Engineer: The target is a glutaredoxin from Lachnospiraceae, possibly just one domain of it. The site spans a stretch of strand and the neighbouring helices and loops, and the binder is a nanobody.

Target sequence: MRVTLIGSHLCPDTVAAMNRLLAEGAEIEYKDILSCHRDLREYLNLRDNSPVFDEVRGTDRLGVPCFITEDGTVTLDIADVLGHR

Starting nanobody: EVQLQASGGGFVQPGGSLRLSCAASGYISSFFLMGWFRQAPGKEREFVSAIMIRRGGITYYADSVKGRFTISRDNSKNTVYLQMNSLRAEDTATYYCAPLRVRLSGYPPPNYNYWGQGTQVTVSS

Here is the predicted structure of the unmutated complex.
């Protein structure tokens, strides 16, 4: 399977998600919001505009890891990537 | 062109240890993640462990090996290692090193499908 993973190398949940996706044999496009302004800007556009982030906006939570499936669906739940697609 | 050579396998009793090495003939820094896979006869190749070659060296492990195996790197020697402790019969397999299918945004995918020669690990039951 192919998936985009948006997160941070300092985020334990991002590391756990990467670990799980690697174990599943996924092909991963990784975007690290602390390593590259391009990845940060892409994340900010999602956080600002996507309904998936409605409960994140206005809090000190980042909403990472964030996943984009092959069909373009944005989700914060790795189960949507692994078992239901 | 990068060529990968795994070595360090052997025969060991249950509970024993081995250290595998993966030497590259090219620049491993061109890969984002390098790692280990294993394949037993009649089974599919499975992920064992990976390490980030650049930056902080974050490590990843299959659940079946966590706490027993340790991946490491020596970029000055262009080499990745797998320390395998508390070995079990189920660890018996041919072990291969390879880049993982992870790309950074804005970079070409590091799609080397060359696995090289594996190294046999046999844990006698």
């Amino acid at each position: 399977m192919r998936v985009t993973l948006i997160g941070s190398h300092l985020c334990p949940d991002t590391v756990a998600a990467m670990n799980r996706l690697l174990a599943e044999g996924a092909e991963i496009e990784y975007k690290d919001i602390l390593s590259c302004h391009r990845d940060l800007r892409e994340y900010l556009n999602l956080r600002d505009n996507s309904p998936v982030f409605d409960e994140v906006r206005g809090t000190d939570r980042l909403g990472v890891p964030c996943f984009i499936t092959e069909d373009g669906t944005v989700t914060l739940d790795i189960a949507d990537v692994l078992g239901h697609r | 062109e990068v060529q990968l050579q795994a070595s360090g396998g052997g025969f060991v009793q249950p509970g024993g240890s081995l250290r595998l090495s993966c030497a590259a003939s090219g620049y491993i820094s061109s890969f984002f993640l390098m790692g280990w896979f294993r394949q037993a006869p009649g089974k599919e190749r499975e992920f064992v462990s990976a390490i980030m070659i650049r930056r902080g060296g974050i490590t990843y492990y299959a659940d079946s090996v966590k706490g027993r195996f340790t991946i490491s790197r020596d970029n000055s020697k262009n080499t990745v290692y797998l320390q395998m402790n508390s070995l079990r019969a189920e660890d018996t397999a041919t072990y291969y090193c390879a880049p993982l299918r992870v790309r950074l945004s804005g970079y070409p995918p590091p799609n080397y499908n060359y696995w090289g020669q594996g190294t046999q690990v046999t844990v006698s039951s």

Analyst: Every structure and outcome here is computed, with no assay behind it. Numbering runs sequentially along each chain and follows no antibody scheme. In the starting model, CDR3 pairs with the target strand around E27 to K31, framework residues cover the target helix from V15 to A23, and CDR2 reaches target H9 and S35.

Engineer: In CDR3, V102 rests against target M18 and I28. How would V102L change the binder's engagement with the target?

Analyst: It greatly weakens predicted engagement, and the variant has no reliable placement on the target. Leucine is longer and branches farther from the backbone, so it may fit this spot less well than valine, which also favors a strand conformation.

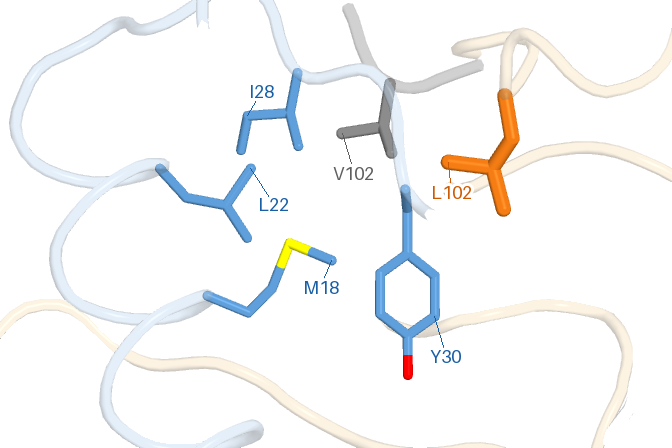
V102L overlaid on the baseline pose, with the old side chain gray, the new one orange, and target M18, L22, I28 and Y30 blue. In every panel, a dashed line is a polar contact in that particular model; some don't hold up in repeat predictions, and the text doesn't count them.

Engineer: L33 in CDR1 touches target L22. How would L33Y change the interaction?

Analyst: It would weaken it sharply, according to the prediction, leaving no dependable binding arrangement. There is probably too little room for an aromatic ring beside the helix.

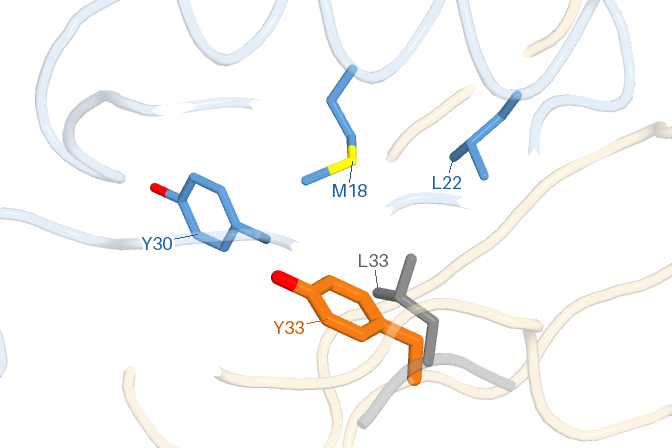
L33Y with target M18, L22 and Y30.

Engineer: In CDR2, R55 hydrogen-bonds to target S35 and I58 lies against target H9 and V15. G106 in CDR3 grazes target R38. What would you expect from R55D/I58L/G106A?

Analyst: Expect much weaker binding, likely. The model cannot place this variant with confidence. Reversed charge, altered branching or a less flexible CDR3 could each be responsible.

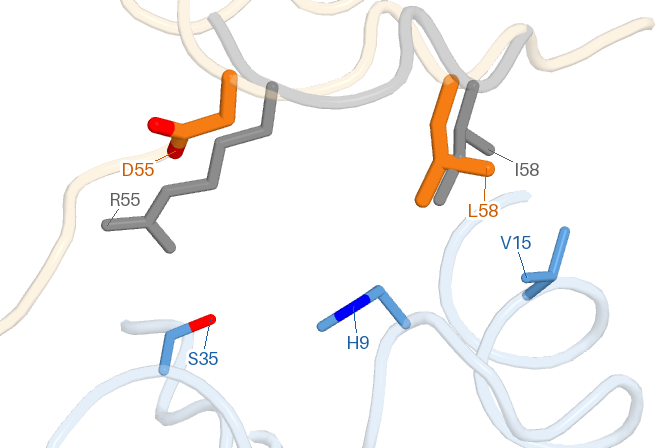
I58L and R55D with target H9, V15 and S35.

Engineer: R101 in CDR3 lies along target E27, forms a salt bridge with it, and pairs its backbone with that of target I28. How would R101Y change engagement?

Analyst: Predicted engagement falls steeply, and no clear pose emerges. Tyrosine cannot supply a positive charge for the glutamate, and its rigid ring may sit poorly along the strand.

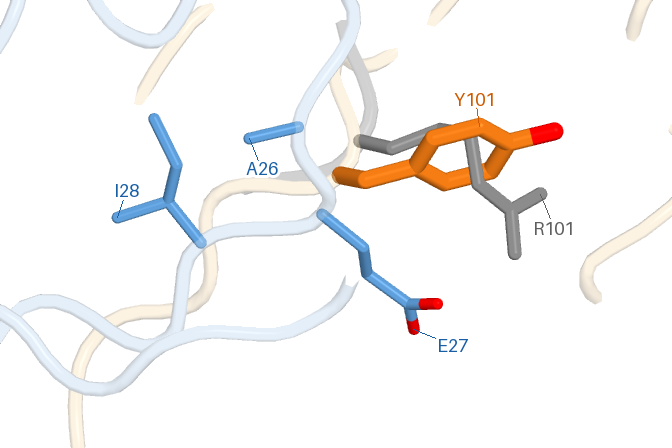
R101Y with target A26, E27 and I28.

Engineer: R103, also in CDR3, makes backbone hydrogen bonds to target I28 and Y30 and a salt bridge to target E29. With binder L33 on target L22 and binder R101 on target E27, how would L33R/R101K/R103H change the interaction?

Analyst: It would be far weaker in the model, with no trustworthy contacts to read. Lysine preserves the charge at 101, but histidine is mostly neutral, and arginine at 33 brings charge to a hydrophobic patch. Any of the replacements could contribute.

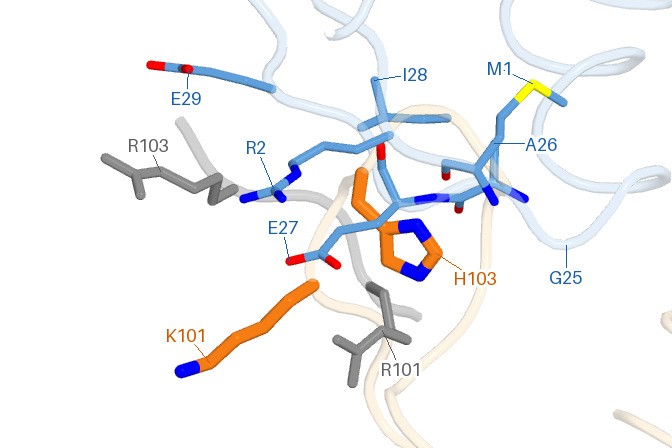
R101K and R103H overlaid on the baseline pose, near target E27, I28 and E29.

Engineer: F32 in CDR1 contacts target Y30. In CDR3, L100 meets target L22, and V102 meets target M18 and I28. What would you expect from F32L/L100N/V102I?

Analyst: Expect weaker binding, though the variant still docks. The new residues keep those partners and I102 also reaches target L22, but binder S105 loses its hydrogen bond to target E29. That loss, the missing aromatic ring or a polar asparagine against leucine might explain the decline. Isoleucine branches like valine, which may be why a pose survives here and not with V102L. The starting design remains the baseline.

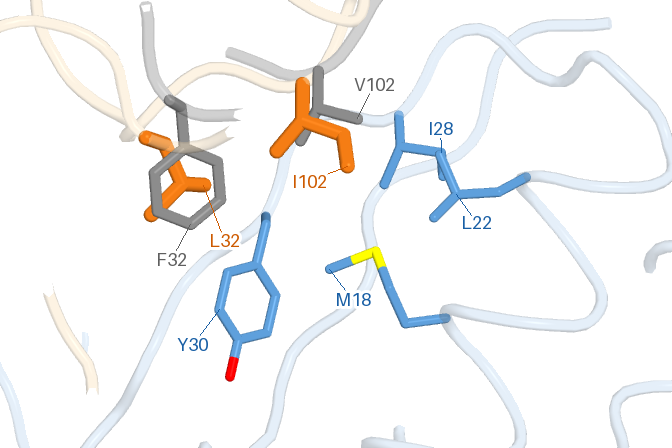
V102I and F32L with target M18, L22, I28 and Y30.

Engineer: The binder's own I28 in CDR1, G56 in CDR2 and N113 in CDR3 make no consistent contact with the target. How would I28T/G56P/N113D change engagement?

Analyst: It strengthens predicted engagement, and this variant becomes the baseline. P56 now rests on target H9, while T28 and D113 stay off the interface and binder R55 loses its hydrogen bond to target S35. Proline may add packing and steady the loop, but its effect cannot be separated from those of the other replacements.

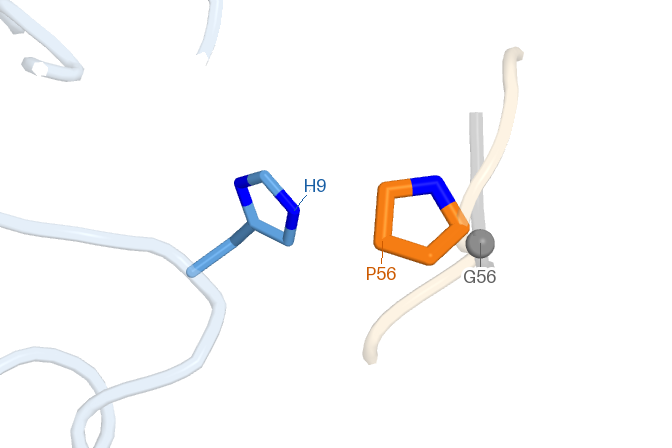
G56P with target H9.

Engineer: A50 in CDR2 only brushes target L22. In CDR3, L100 presses on that same leucine, and L104 lies against target Y30. How would A50V/L100M/L104E change the interaction?

Analyst: It is predicted to weaken it severely, and the complex becomes uncertain. Glutamate is probably a poor substitute for leucine against an aromatic ring, and the other replacements may crowd target L22.

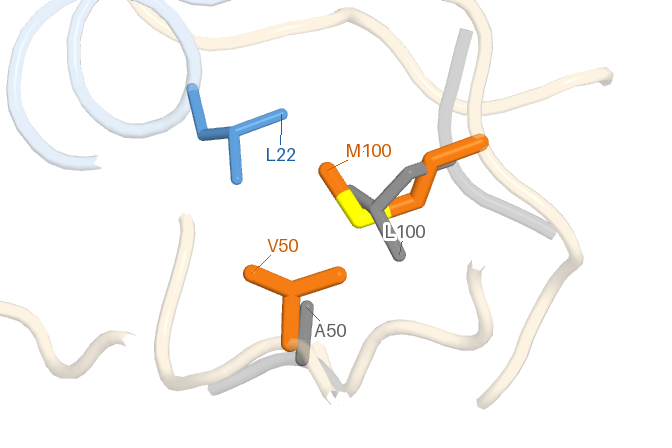
L100M and A50V overlaid on the baseline pose, with target L22.

Engineer: In this baseline, binder R101 and R103 pair with the target strand, R101 lying on target E27 and R103 forming a salt bridge with target E29. Binder G106 skims target R38. What would you expect from R101I/R103F/G106D?

Analyst: Expect far weaker binding, with no settled pose. Removing both positive charges and adding a negative one plausibly makes CDR3 a poor match for this acidic strand.

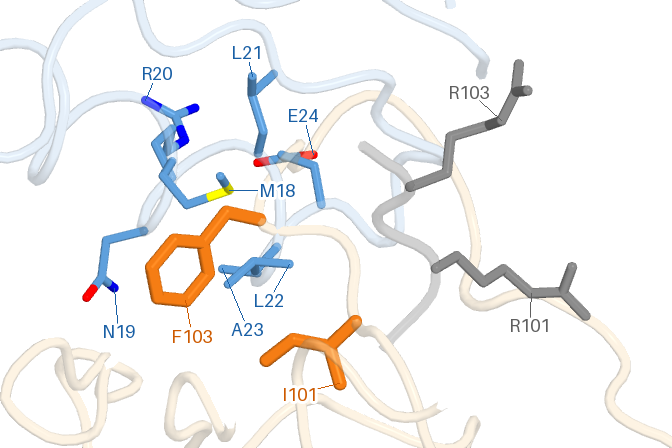
R101I and R103F overlaid on the baseline pose, with target residues M18 through E24.

Engineer: Binder L33 still contacts target L22. How would L33V change engagement?

Analyst: It strengthens modelled engagement, so V33 joins the baseline. The valine itself has no persistent target contact. Elsewhere, binder M52 gains packing on target Y30, and binder V102 loses its contact with target M18. A smaller residue may let the surfaces settle together differently, which would also fit the poor result with bulky tyrosine.

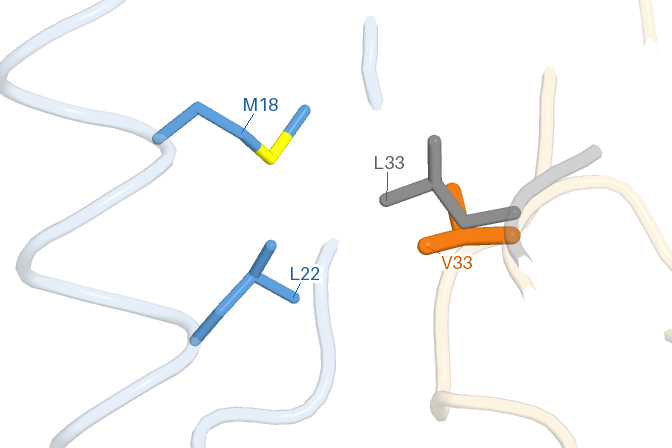
L33V with target M18 and L22.

Engineer: S105 in CDR3 now has a backbone hydrogen bond to target R38 and a hydrogen bond to target D39. Binder L100 touches target L22, and binder R101 has its strand pairing and its salt bridge to target E27. How would L100I/R101T/S105H change the interaction?

Analyst: The computed interaction would be much weaker, with no convincing placement. Threonine lacks arginine's reach and charge, histidine may be too large for serine's polar niche, and isoleucine changes the shape at 100. Their separate effects are unknown.

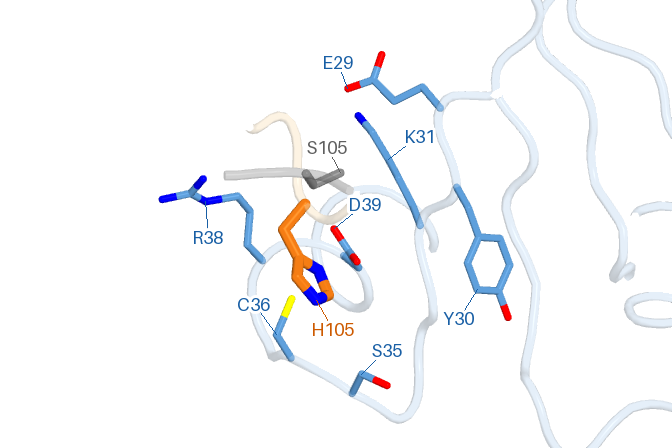
S105H with target E29, K31, R38 and D39 among the surrounding residues.

Engineer: Binder R103 pairs with the backbone of target I28 and Y30 and leans on target E29. Binder S105 bonds to target R38 and D39, and binder G106 just reaches R38. What would you expect from R103P/S105W/G106L?

Analyst: Expect a large loss of binding, probably. No reliable complex is predicted. Proline has no backbone amide hydrogen to donate, so it could break the strand pairing, though the added bulk at 105 and 106 may also matter.

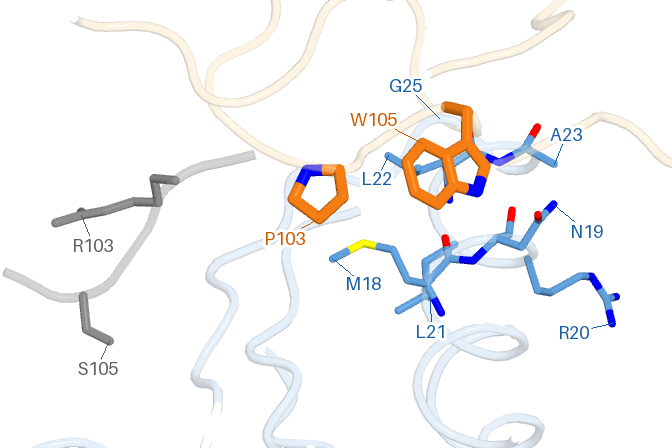
R103P and S105W overlaid on the baseline pose, with target residues including M18, N19, L22 and A23.

Engineer: I53 in CDR2 has no lasting contact with the target. How would I53V change engagement?

Analyst: It leaves predicted engagement about the same. Valine stays out of contact too, so the trimmed carbon seems to matter little. The baseline keeps I53.

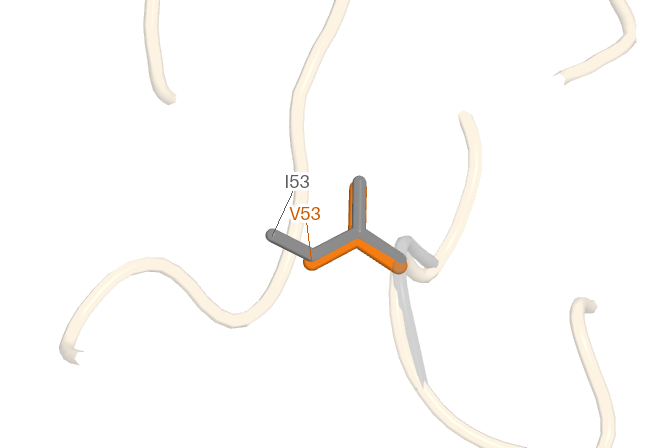
I53V, with no target residue near enough to draw.

Engineer: Binder R101 holds target E27 and I28, binder S105 bonds to target R38 and D39, and binder G106 lightly touches R38. How would R101Y/S105P/G106N change the interaction?

Analyst: It would weaken it greatly in the prediction, leaving the pose unresolved. R101Y alone does similar damage to the starting design, so it may be sufficient here, and little can be concluded about the other replacements.

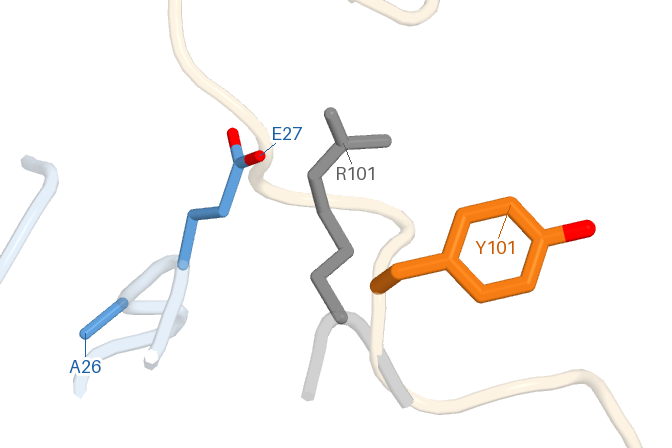
R101Y overlaid on the baseline pose, with target A26 and E27.

Engineer: R55 in CDR2 no longer has a regular partner on the target. What would you expect from R55S?

Analyst: Expect roughly unchanged binding. Serine finds no partner either, which suggests that the long, charged side chain is dispensable at this stage. The baseline stays as it is.

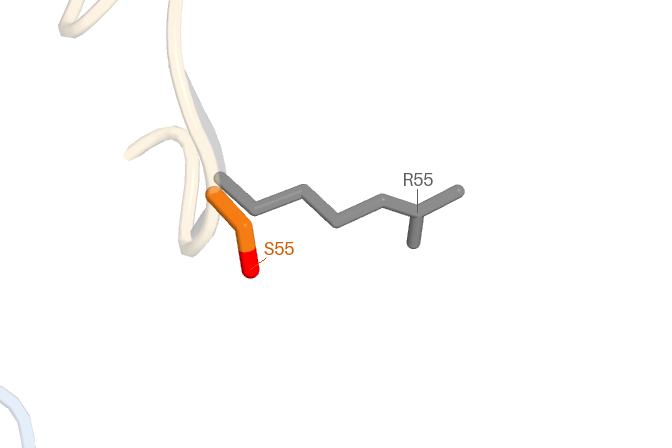
R55S, with no target residue close enough to show.

Engineer: In CDR2, R55 is out of contact and P56 rests on target H9. Y112 in CDR3 grazes target E27. How would R55S/P56Y/Y112H change engagement?

Analyst: It strengthens predicted engagement, and all three replacements are kept. Y56 retains the packing on target H9 and adds a hydrogen bond to target S35, while S55 and H112 make no stable contact. Tyrosine offers both a ring and a hydroxyl, making it a plausible source of the gain. R55S alone is about neutral, but Y112H or a combined effect cannot be excluded.

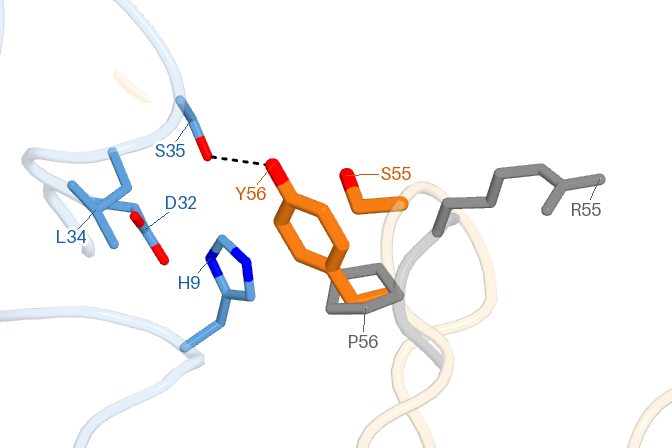
P56Y and R55S with target H9, D32, L34 and S35.

Engineer: Which design is best overall?

Analyst: That one, which carries I28T/L33V/R55S/G56Y/Y112H/N113D relative to the start. It is predicted to bind far better than the starting nanobody, and its interface is modelled with confidence.

Final sequence: EVQLQASGGGFVQPGGSLRLSCAASGYTSSFFVMGWFRQAPGKEREFVSAIMIRSYGITYYADSVKGRFTISRDNSKNTVYLQMNSLRAEDTATYYCAPLRVRLSGYPPPNHDYWGQGTQVTVSS

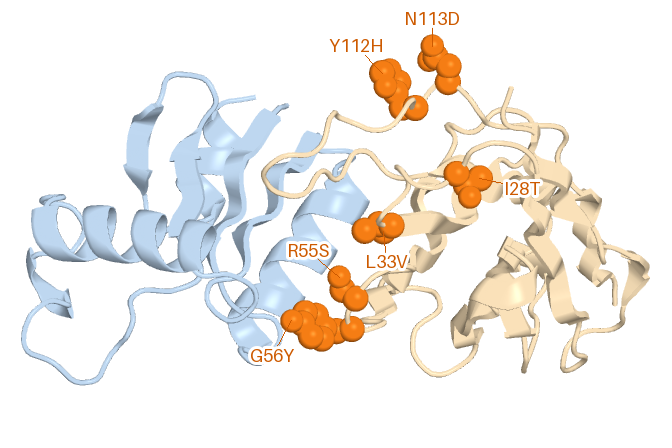
The whole final complex, with the target pale blue, the binder pale orange and the side chains that differ from the start as orange spheres.

Engineer: What does this target want from a binder?

Analyst: The predictions favor a CDR3 that pairs with the target's strand, through the backbones of binder R101 and R103 against target I28 and Y30. Arginine suits both positions, beside target E27 and E29, although the salt bridges come and go and are absent from the final model. Valine is favored at binder 102, leucines at 100 and 104 cover target L22 and Y30, and a small polar S105 bonds to target D39. The evidence is most direct for 101 and 102, since the others change only in groups.

On the target helix, binder F47, I58 and Y60 provide hydrophobic and aromatic cover, and binder Y61 makes a backbone hydrogen bond to target N19. Binder M52 adds packing on target Y30. The predicted gains come around this core, with a small hydrophobic residue at 33 and, less certainly, a tyrosine at 56 that reaches target H9 and S35. The predictions argue against bulk at 33, tyrosine at 101, leucine at 102, and combinations that strip positive charge from CDR3, put proline in its paired strand or make its packing leucines polar.